# A nanobody against a GNAT family N-acetyltransferase from Nocardioides

The target is a GNAT family N-acetyltransferase from Nocardioides; the sequence shown may be one domain of it.

Target sequence: MLDDVQADVAGADDWSAFRDVRLRALRDAPSAFGTTLAKAEANPEQVWRERVRGPGPLLLARASRMDPPVGMAGLFVPPEQEQCFVWGVWVAPEVRGRGLAETLTRRLLALAPAERDVVLHVTEGNDVARRLYERLGFETTGVVEPLREGSALVVHEMRRLRTSRPGVPAPAR

Starting nanobody: QVQLVESGGGLVQPGRSLRLSCAASGYSIRLSDVAWYRQAPGKQRELVASIENPFFKTYADSVKGRFTISRDNGKNTVYLQMNSLKPEDTAVYYCNVDGEKYWGQGTQVTVSS

The two are predicted to dock like this:
């Protein structure tokens, strides 16, 4: 973790802080995300409030709860699927180069259910993000999709394998 | 030409269920945000349920636990399962794709004894 930035799991009262950092991320790096600034700006308040509730943790990185977040990362853990998903990984330009995106993602992976694979998508040509995810144990699956309907940009699916099998007891000591 | 066609509305008694469908043509919804909105007479249109791509669901507090949004990408269709219907759910329901971009014509749901 950076010396003066803390990452905490967002609670219900953090919905506006989340909205602010999400909109900032979409302005900064529109090609890194499937949604667009225009779509996100049109979201009613209820959408933002529900998003911080999950399912799964959302991390906000900031110097204090009084300060605007300078980073975020989310893990979506749908109850009826065999996998979970990393989404919304972003750090502000002023805090880049300090390993914060990797720190946020490692913390999300530590919170992921051990019996689920973790999936994410990375835009083609975003080598910084791809190398970060490779260091964290993700590998491309070969699945390629448009970033958005009609987009010339494509995303690559990456997957990190689960660390335990469903229903297998922990090894005896 | 992009078209969104809602169906499944009607008149039902309180406590019953309806399933709304919104079939999209001319546009794939697989990578889209999808939503249902409703508007009662004399009221503003309000969000009922949405899926932000790929699967982040949001529900209005008034319908949480009773309504379920889903989609079938193979059929290019969005659904709203509405259980335990109340008179307060009476409205025209509209399908929406990608925020302000595409809207259906609406389907009337009336919950009355």
């Amino acid at each position: 973790m950076l010396d003066d930035v803390q990452a905490d799991v967002a609670g219900a009262d953090d919905w506006s802080a989340f909205r602010d950092v999400r909109l900032r991320a979409l302005r900064d790096a529109p090609s890194a995300f499937g949604t667009t600034l225009a779509k996100a700006e049109a979201n009613p308040e209820q959408v933002w409030r529900e998003r911080v509730r999950g399912p799964g943790p959302l991390l906000l990185a900031r110097a204090s709860r009084m300060d605007p977040p300078v980073g975020m990362a989310g893990l979506f853990v749908p109850p009826e699927q065999e996998q979970c998903f990393v989404w919304g990984v972003w750090v502000a330009p002023e805090v880049r180069g300090r390993g914060l995106a990797e720190t946020l993602t490692r913390r999300l992976l530590a919170l992921a259910p051990a019996e689920r694979d973790v999936v994410l998508h990375v835009t083609e040509g975003n080598d910084v993000a791809r190398r970060l995810y490779e260091r964290l144990g993700f590998e491309t699956t070969g699945v390629v999709e448009p970033l958005r309907e009609g987009s010339a940009l494509v995303v690559h699916e990456m997957r990190r394998l689960r660390t335990s099998r469903p229903g297998v007891p922990a090894p005896a000591r | 030409q992009v078209q969104l066609v809602e169906s499944g509305g009607g008149l039902v008694q309180p406590g019953r269920s309806l399933r709304l469908s919104c079939a999209a043509s001319g546009y794939s919804i697989r990578l889209s945000d999808v939503a249902w909105y409703r508007q009662a007479p004399g009221k503003q249109r309000e969000l009922v349920a949405s899926i932000e791509n790929p699967f982040f669901k949001t529900y209005a507090d008034s319908v949480k636990g009773r309504f379920t949004i889903s989609r079938d990408n193979g059929k290019n269709t969005v659904y709203l399962q509405m259980n335990s219907l109340k008179p307060e759910d009476t409205a025209v329901y509209y399908c929406n794709v990608d925020g302000e971009k595409y809207w259906g014509q609406g389907t009337q749901v009336t919950v009355s004894s």

Every structure and every outcome here is computed, not measured, so any predicted effect on binding could be wrong.

## 1. S28I and D33F

The S28I, D33F variant looks, by prediction, like a worse binder than the running best, which at this point is the starting nanobody. Both residues sit in CDR1, the first of the nanobody's three binding loops (numbering simply runs along the chain). The edits swap a small polar side chain and an acidic one for two greasy ones. Neither the old nor the new complex is modelled reliably enough to read contacts, so the result can't be assigned to either edit. The starting design stays.

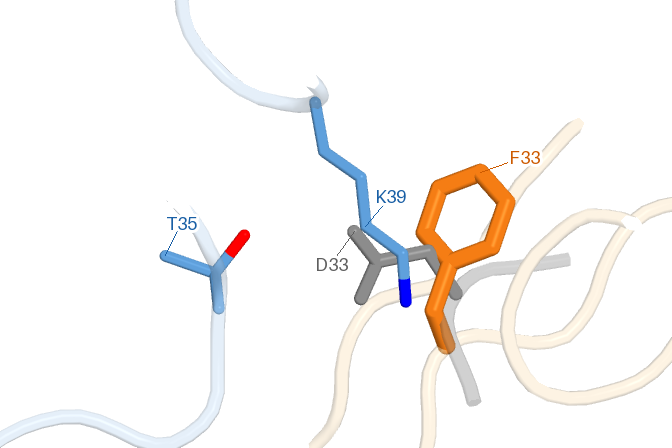
D33F in the binder's CDR1, old side chain gray and new one orange, with target residues T35 and K39 in blue. In every panel, a dashed line is a polar contact in that particular model; the text goes by what most predictions agree on, which may be fewer bonds.

## 2. R30Q

Predicted change in binding for R30Q: a decrease. R30 is also in CDR1, and the edit replaces a long, positively charged side chain with a neutral polar one. Losing the charge may be what hurts, but without a dependable model of either complex, no target partner can be named. R30 is kept.

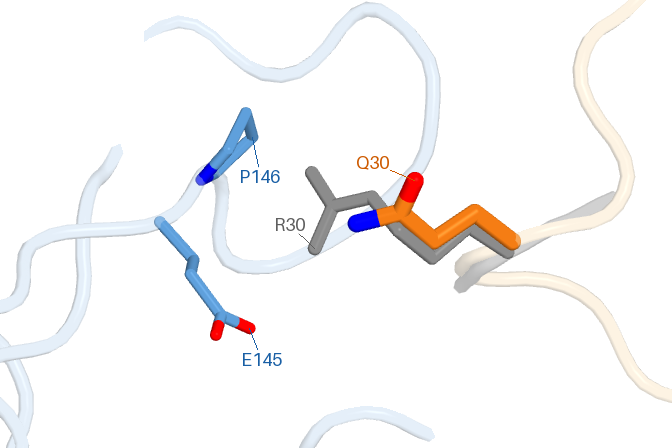
R30Q in the binder's CDR1, with target residues E145 and P146.

## 3. D98G

D98G is predicted to be binding-neutral. D98 lies in CDR3, the third binding loop, and the edit removes its acidic side chain altogether. That suggests the side chain contributes little in this design, though the modelled poses are too uncertain to show why. With nothing gained, the running best is unchanged.

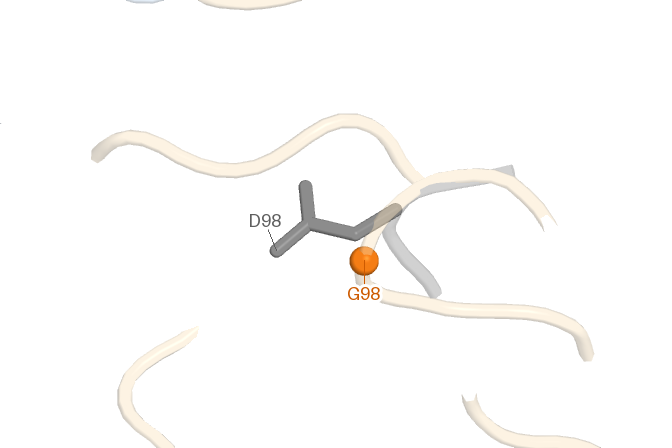
D98G in the binder's CDR3, the old binder laid onto the new pose, with no target residue close enough to be drawn.

## 4. E52S

The expected consequence of E52S is weakened binding. E52 belongs to CDR2, the second binding loop, and serine is both shorter and uncharged. A lost negative charge is one plausible reason, but the contacts before and after are unresolved, so this remains a guess. E52 stays.

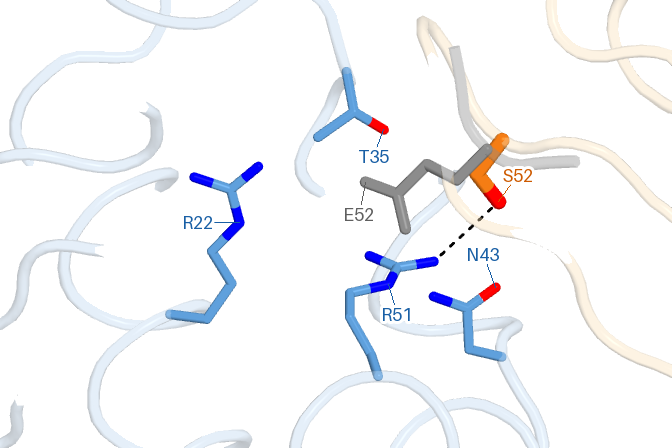
E52S in the binder's CDR2, with target residues R22, T35, N43 and R51.

## 5. F55A

Once the F55A variant is adopted, the binder is predicted to bind the target more tightly. The edit trims a large aromatic ring in CDR2 down to a single methyl group. The old contacts of F55 are unknown, but in the new model A55 rests against the target's F76. Perhaps there is little room for a bulky side chain here. F55A is carried forward, and the running best now has a pose that can be read.

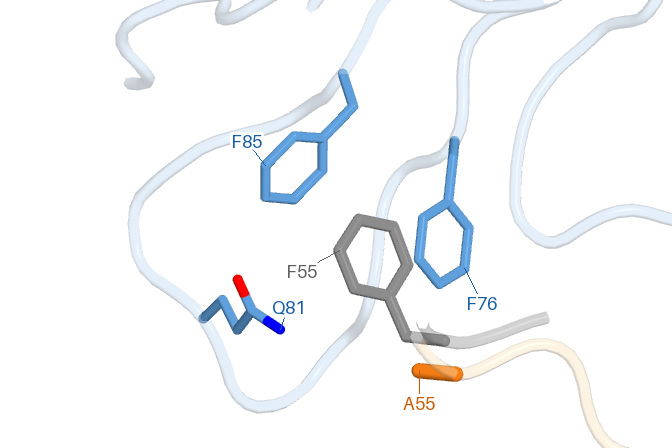
F55A in the binder's CDR2, with target residues F76, Q81 and F85.

## 6. F56W

Honestly, the F56W mutant looks like a large step backward in the predictions. In the running best, F56 of CDR2 nestles against the target's R51 and F76. Tryptophan is also aromatic, only larger, so it might be expected to keep those contacts. Instead, the new complex has no reliable placement, and the contacts do not explain the drop. F56 remains.

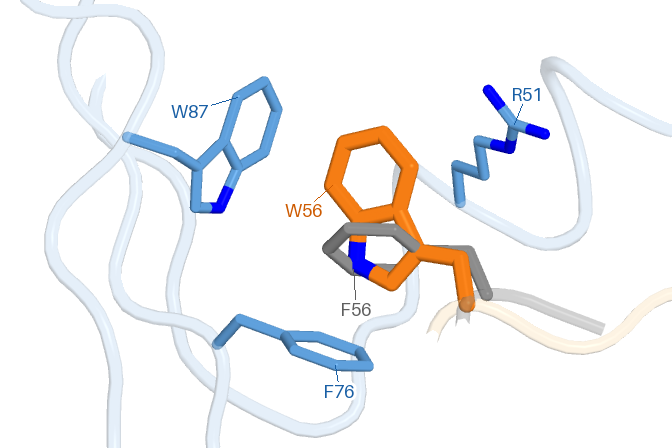
F56W in the binder's CDR2, with target residues R51, F76 and W87.

## 7. D33E

The D33E variant looks, in the model, like a far worse binder than the running best. D33 in CDR1 sits at the edge of contact with the target's T35 and K39. Glutamate carries the same negative charge on a longer side chain, so length, rather than charge, is the likelier problem. The new pose is too uncertain to confirm that. D33 is retained.

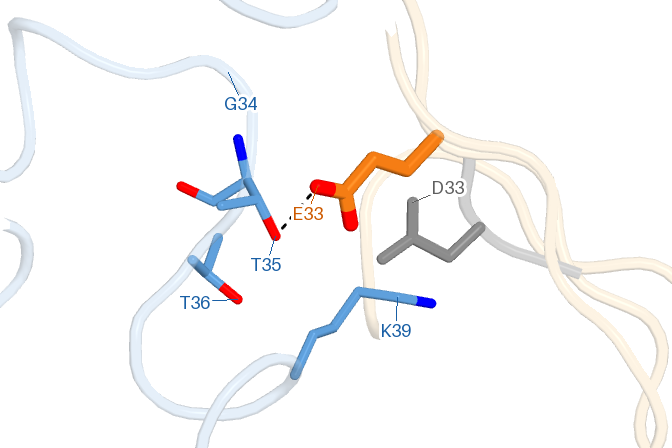
D33E in the binder's CDR1, with target residues G34, T35, T36 and K39.

## 8. S28K and F56W

Predicted change in binding for S28K with F56W: an increase. In CDR1, K28 lies near the target's E149, as S28 did, but now brings a positive charge towards an acidic residue. In CDR2, W56 keeps F56's contacts with R51 and F76 and adds W87. Elsewhere, the binder's E52 forms a salt bridge with the target's K39.

F56W on its own scored far lower on this same background, so the tryptophan can't simply take the credit; nor has S28K been tested alone. The pair is carried forward together.

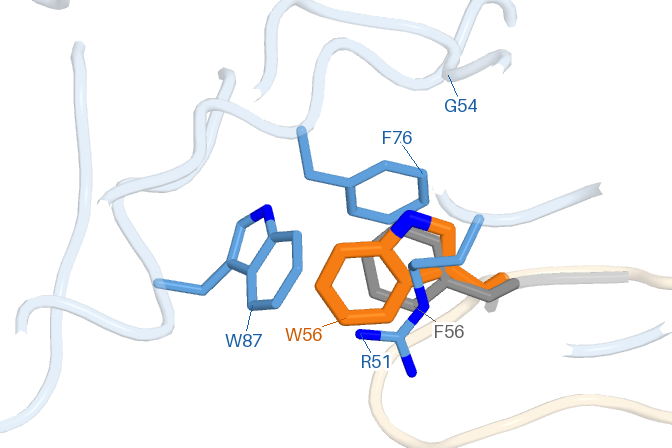
F56W in the binder's CDR2, with target residues R51, G54, F76 and W87.

## 9. R30H and D33I

R30H with D33I is a large predicted loss for binding. In the running best, these CDR1 residues make two opposite pairings: R30 forms a salt bridge with the target's E145, and D33 forms one with K39 while also packing against it. Histidine is mostly uncharged at neutral pH, and isoleucine has no charge at all, so both pairings are probably compromised. The new pose is unreliable, and the two effects can't be separated. Both original residues stay.

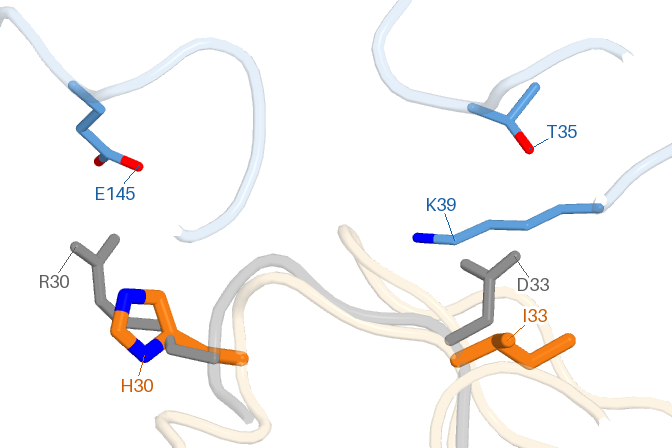
R30H and D33I in the binder's CDR1, with target residues T35, K39 and E145.

## 10. T58S and D98Y

The expected consequence of T58S with D98Y is much weaker binding. T58, in CDR2, packs against Q46, V47 and E50 of the target, while D98, in CDR3, only grazes K39. Serine lacks threonine's methyl group, and tyrosine replaces a compact acid with a bulky ring. Either change could be responsible, and the new complex has no dependable pose to settle it. Neither is kept.

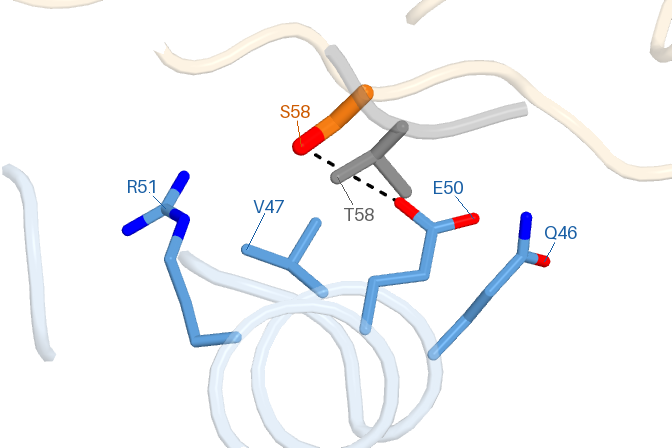
T58S in the binder's CDR2, with target residues Q46, V47, E50 and R51.

## 11. A55M

Once the A55M variant is adopted, the binder is predicted to bind the target far more loosely. A55, the CDR2 alanine introduced earlier, lies against the target's F76. Methionine is greasy too, but much longer. Since phenylalanine also ranked below alanine here, size looks like the likelier fault, although the new pose can't be trusted in detail. A55 stays.

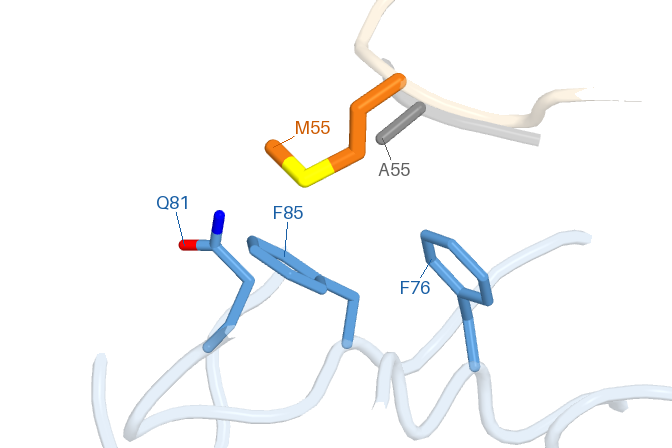
A55M in the binder's CDR2, with target residues F76, Q81 and F85.

## 12. S50M

Honestly, the S50M mutant looks like a large improvement in the predictions. S50 in CDR2 makes only slight contact with the target's V47; M50 packs firmly against it. A long, greasy side chain plausibly suits this greasy neighbor better than a small polar one. Other contacts appear too: the binder's L31 against R148, Y37 against P44, and E52 against V47. S50M is carried forward.

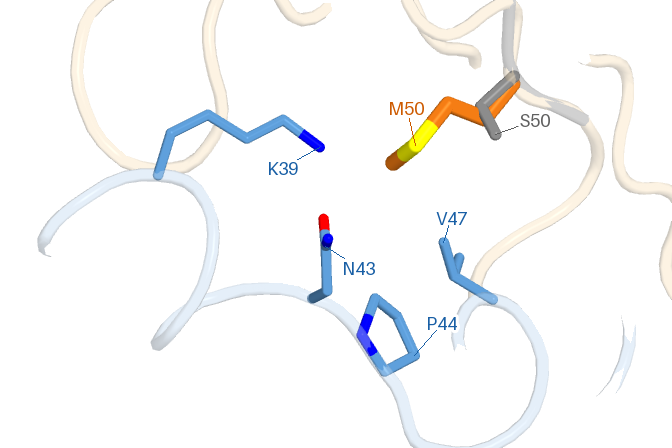
S50M in the binder's CDR2, with target residues K39, N43, P44 and V47.

## 13. L31P

The L31P variant looks, in the model, like a far worse binder than the running best. L31 in CDR1 packs against the target's P146 and R148. Proline is smaller and restricts the backbone, so it may disturb the loop as well as shed those contacts. No reliable pose emerges to tell the two apart. L31 is retained.

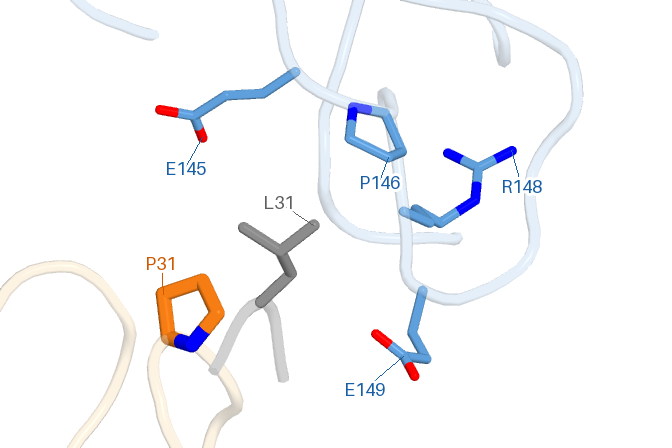
L31P in the binder's CDR1, with target residues E145, P146, R148 and E149.

## 14. W56Y and T58H

Predicted change in binding for W56Y with T58H: a decrease. Both edits are in CDR2. W56 packs against the target's R51, G54, P55, F76 and W87; Y56 keeps R51, P55 and F76 and hydrogen-bonds to W87. H58 gives up Q46 but gains R51 and a hydrogen bond to E50.

Elsewhere, E52 loses its hydrogen bond to N43 and its packing on V47, and Y37 leaves P44. The new polar contacts apparently don't make up for such losses, though the edits can't be judged separately. The running best is unchanged.

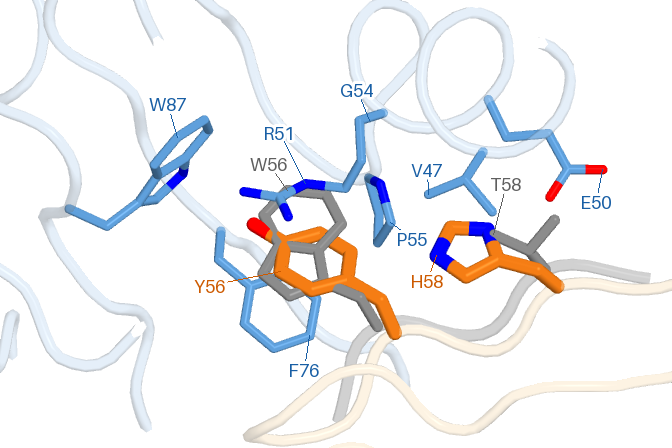
W56Y and T58H in the binder's CDR2, with target residues V47, E50, R51, G54, P55, F76 and W87.

## 15. W56M

W56M is a predicted loss for binding. This time position 56 changes alone. M56 still touches R51, F76 and W87 on the target but no longer reaches G54 or P55. Methionine is greasy but lacks tryptophan's broad aromatic surface, a likely reason for the drop. The binder's D33 also releases K39, while D98 forms a salt bridge with it instead. W56 stays.

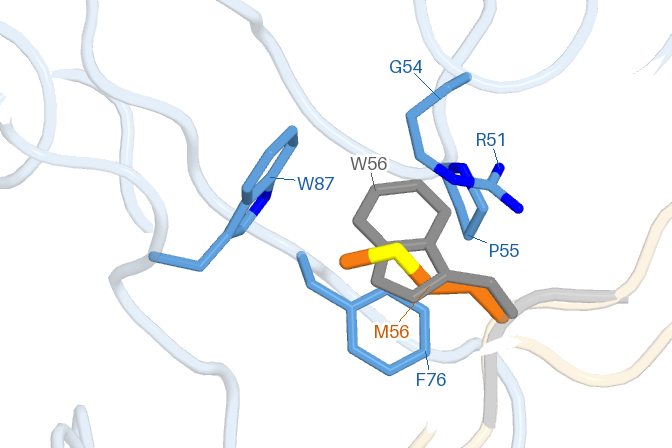
W56M in the binder's CDR2, with target residues R51, G54, P55, F76 and W87.

## 16. G99L

The expected consequence of G99L is much weaker binding. G99 in CDR3 lies lightly against the target's K39 and A42, and leucine packs on both more fully. Nearby E100 also gains contacts with A38 and K39. Yet Y37 loses P44, and E52 loses its hydrogen bond to N43. The bulkier side chain may shift the binder slightly, but the contacts alone don't account for so large a drop. G99 is kept.

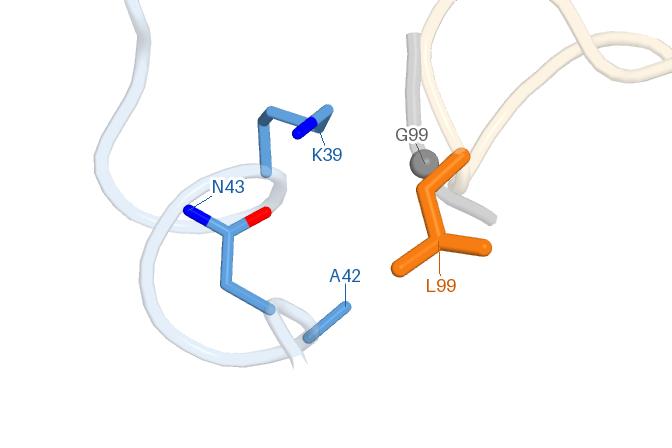
G99L in the binder's CDR3, with target residues K39, A42 and N43.

## 17. R30Y

Once the R30Y variant is adopted, the binder is predicted to bind the target far more loosely. R30 in CDR1 holds a salt bridge with the target's E145. Y30 only skims E145, P146 and E149, and having no positive charge, it cannot replace that bridge. K28's backbone gains a hydrogen bond to E149, and D98 takes over from D33 in pairing with K39, but neither rescues the prediction. R30 stays.

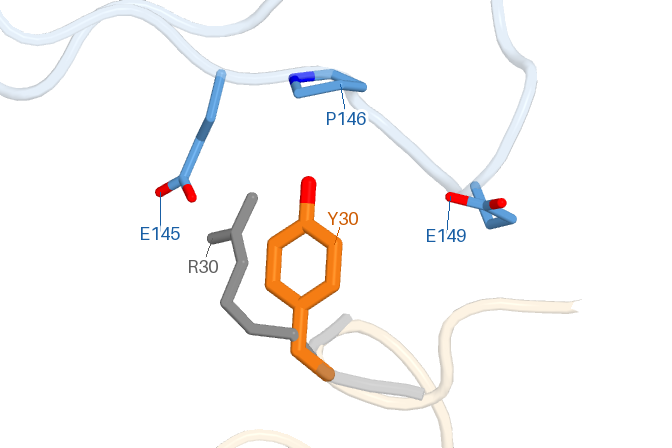
R30Y in the binder's CDR1, with target residues E145, P146 and E149.

## 18. K28S and E100V

Honestly, the K28S, E100V mutant looks like a step backward in the predictions. K28 in CDR1 packs against the target's E149, while S28 barely reaches it and has no charge to offer. In CDR3, residue 100 stays at the margin of A42 whether it is glutamate or valine. The lost lysine is therefore the more visible change, but the pairing leaves the cause open. Both edits are dropped.

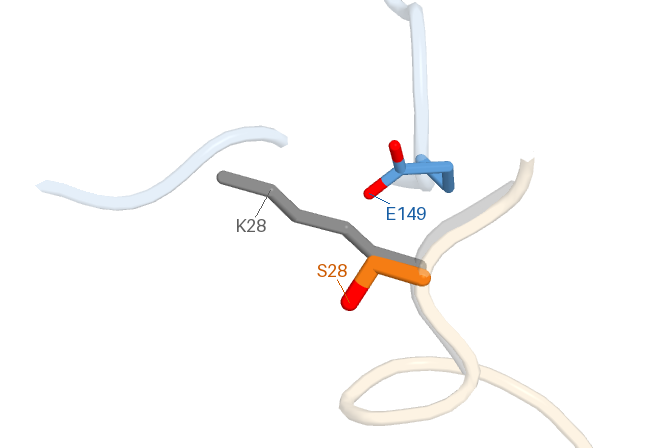
K28S in the binder's CDR1, with target residue E149.

The overall best is thus the S50M variant, which combines S28K, S50M, F55A and F56W and is predicted to bind far better than the starting nanobody.

Final design: QVQLVESGGGLVQPGRSLRLSCAASGYKIRLSDVAWYRQAPGKQRELVAMIENPAWKTYADSVKGRFTISRDNGKNTVYLQMNSLKPEDTAVYYCNVDGEKYWGQGTQVTVSS

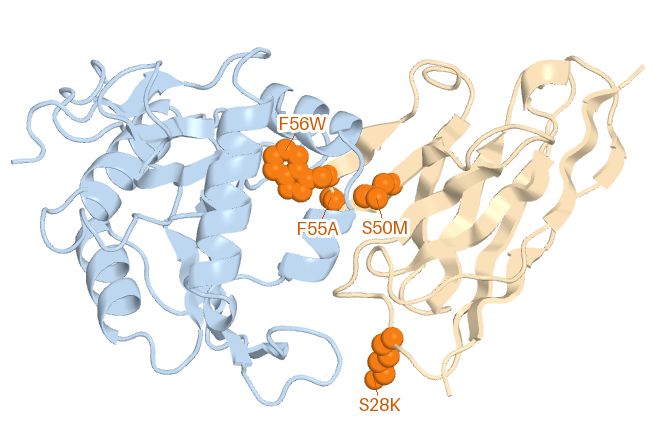
The whole final complex, with the target in pale blue, the binder in pale orange, and the side chains that differ from the start as orange spheres.

## What this target wants from a binder

The predictions favor matching charges along CDR1. Position 30 wants a positive charge facing the target's E145: glutamine and tyrosine each fell short, as did histidine in a paired edit. Lysine at 28 suits E149, though it was never tested alone. Position 33 wants a short acid for K39, since even the slightly longer glutamate did poorly. Between them, L31 supplies greasy contact with P146 and R148, and proline is best avoided there.

CDR2 carries much of the rest. Position 50 favors a long, greasy side chain against V47, the clearest single gain. Position 55 should stay small beside F76. Position 56 favors tryptophan over methionine across R51, G54, P55, F76 and W87, but its benefit over phenylalanine appeared only alongside S28K. E52 is worth keeping for its links to N43, V47 and R51. T58 fits Q46, V47 and E50, though its replacements were only tried with other edits.

In CDR3, avoid bulk at position 99, even when it adds contact. D98 seemed dispensable in the starting design, and its pairing with K39 in later variants never brought a predicted gain. More contacts do not always mean better predicted binding; what matters is whether the whole set holds together.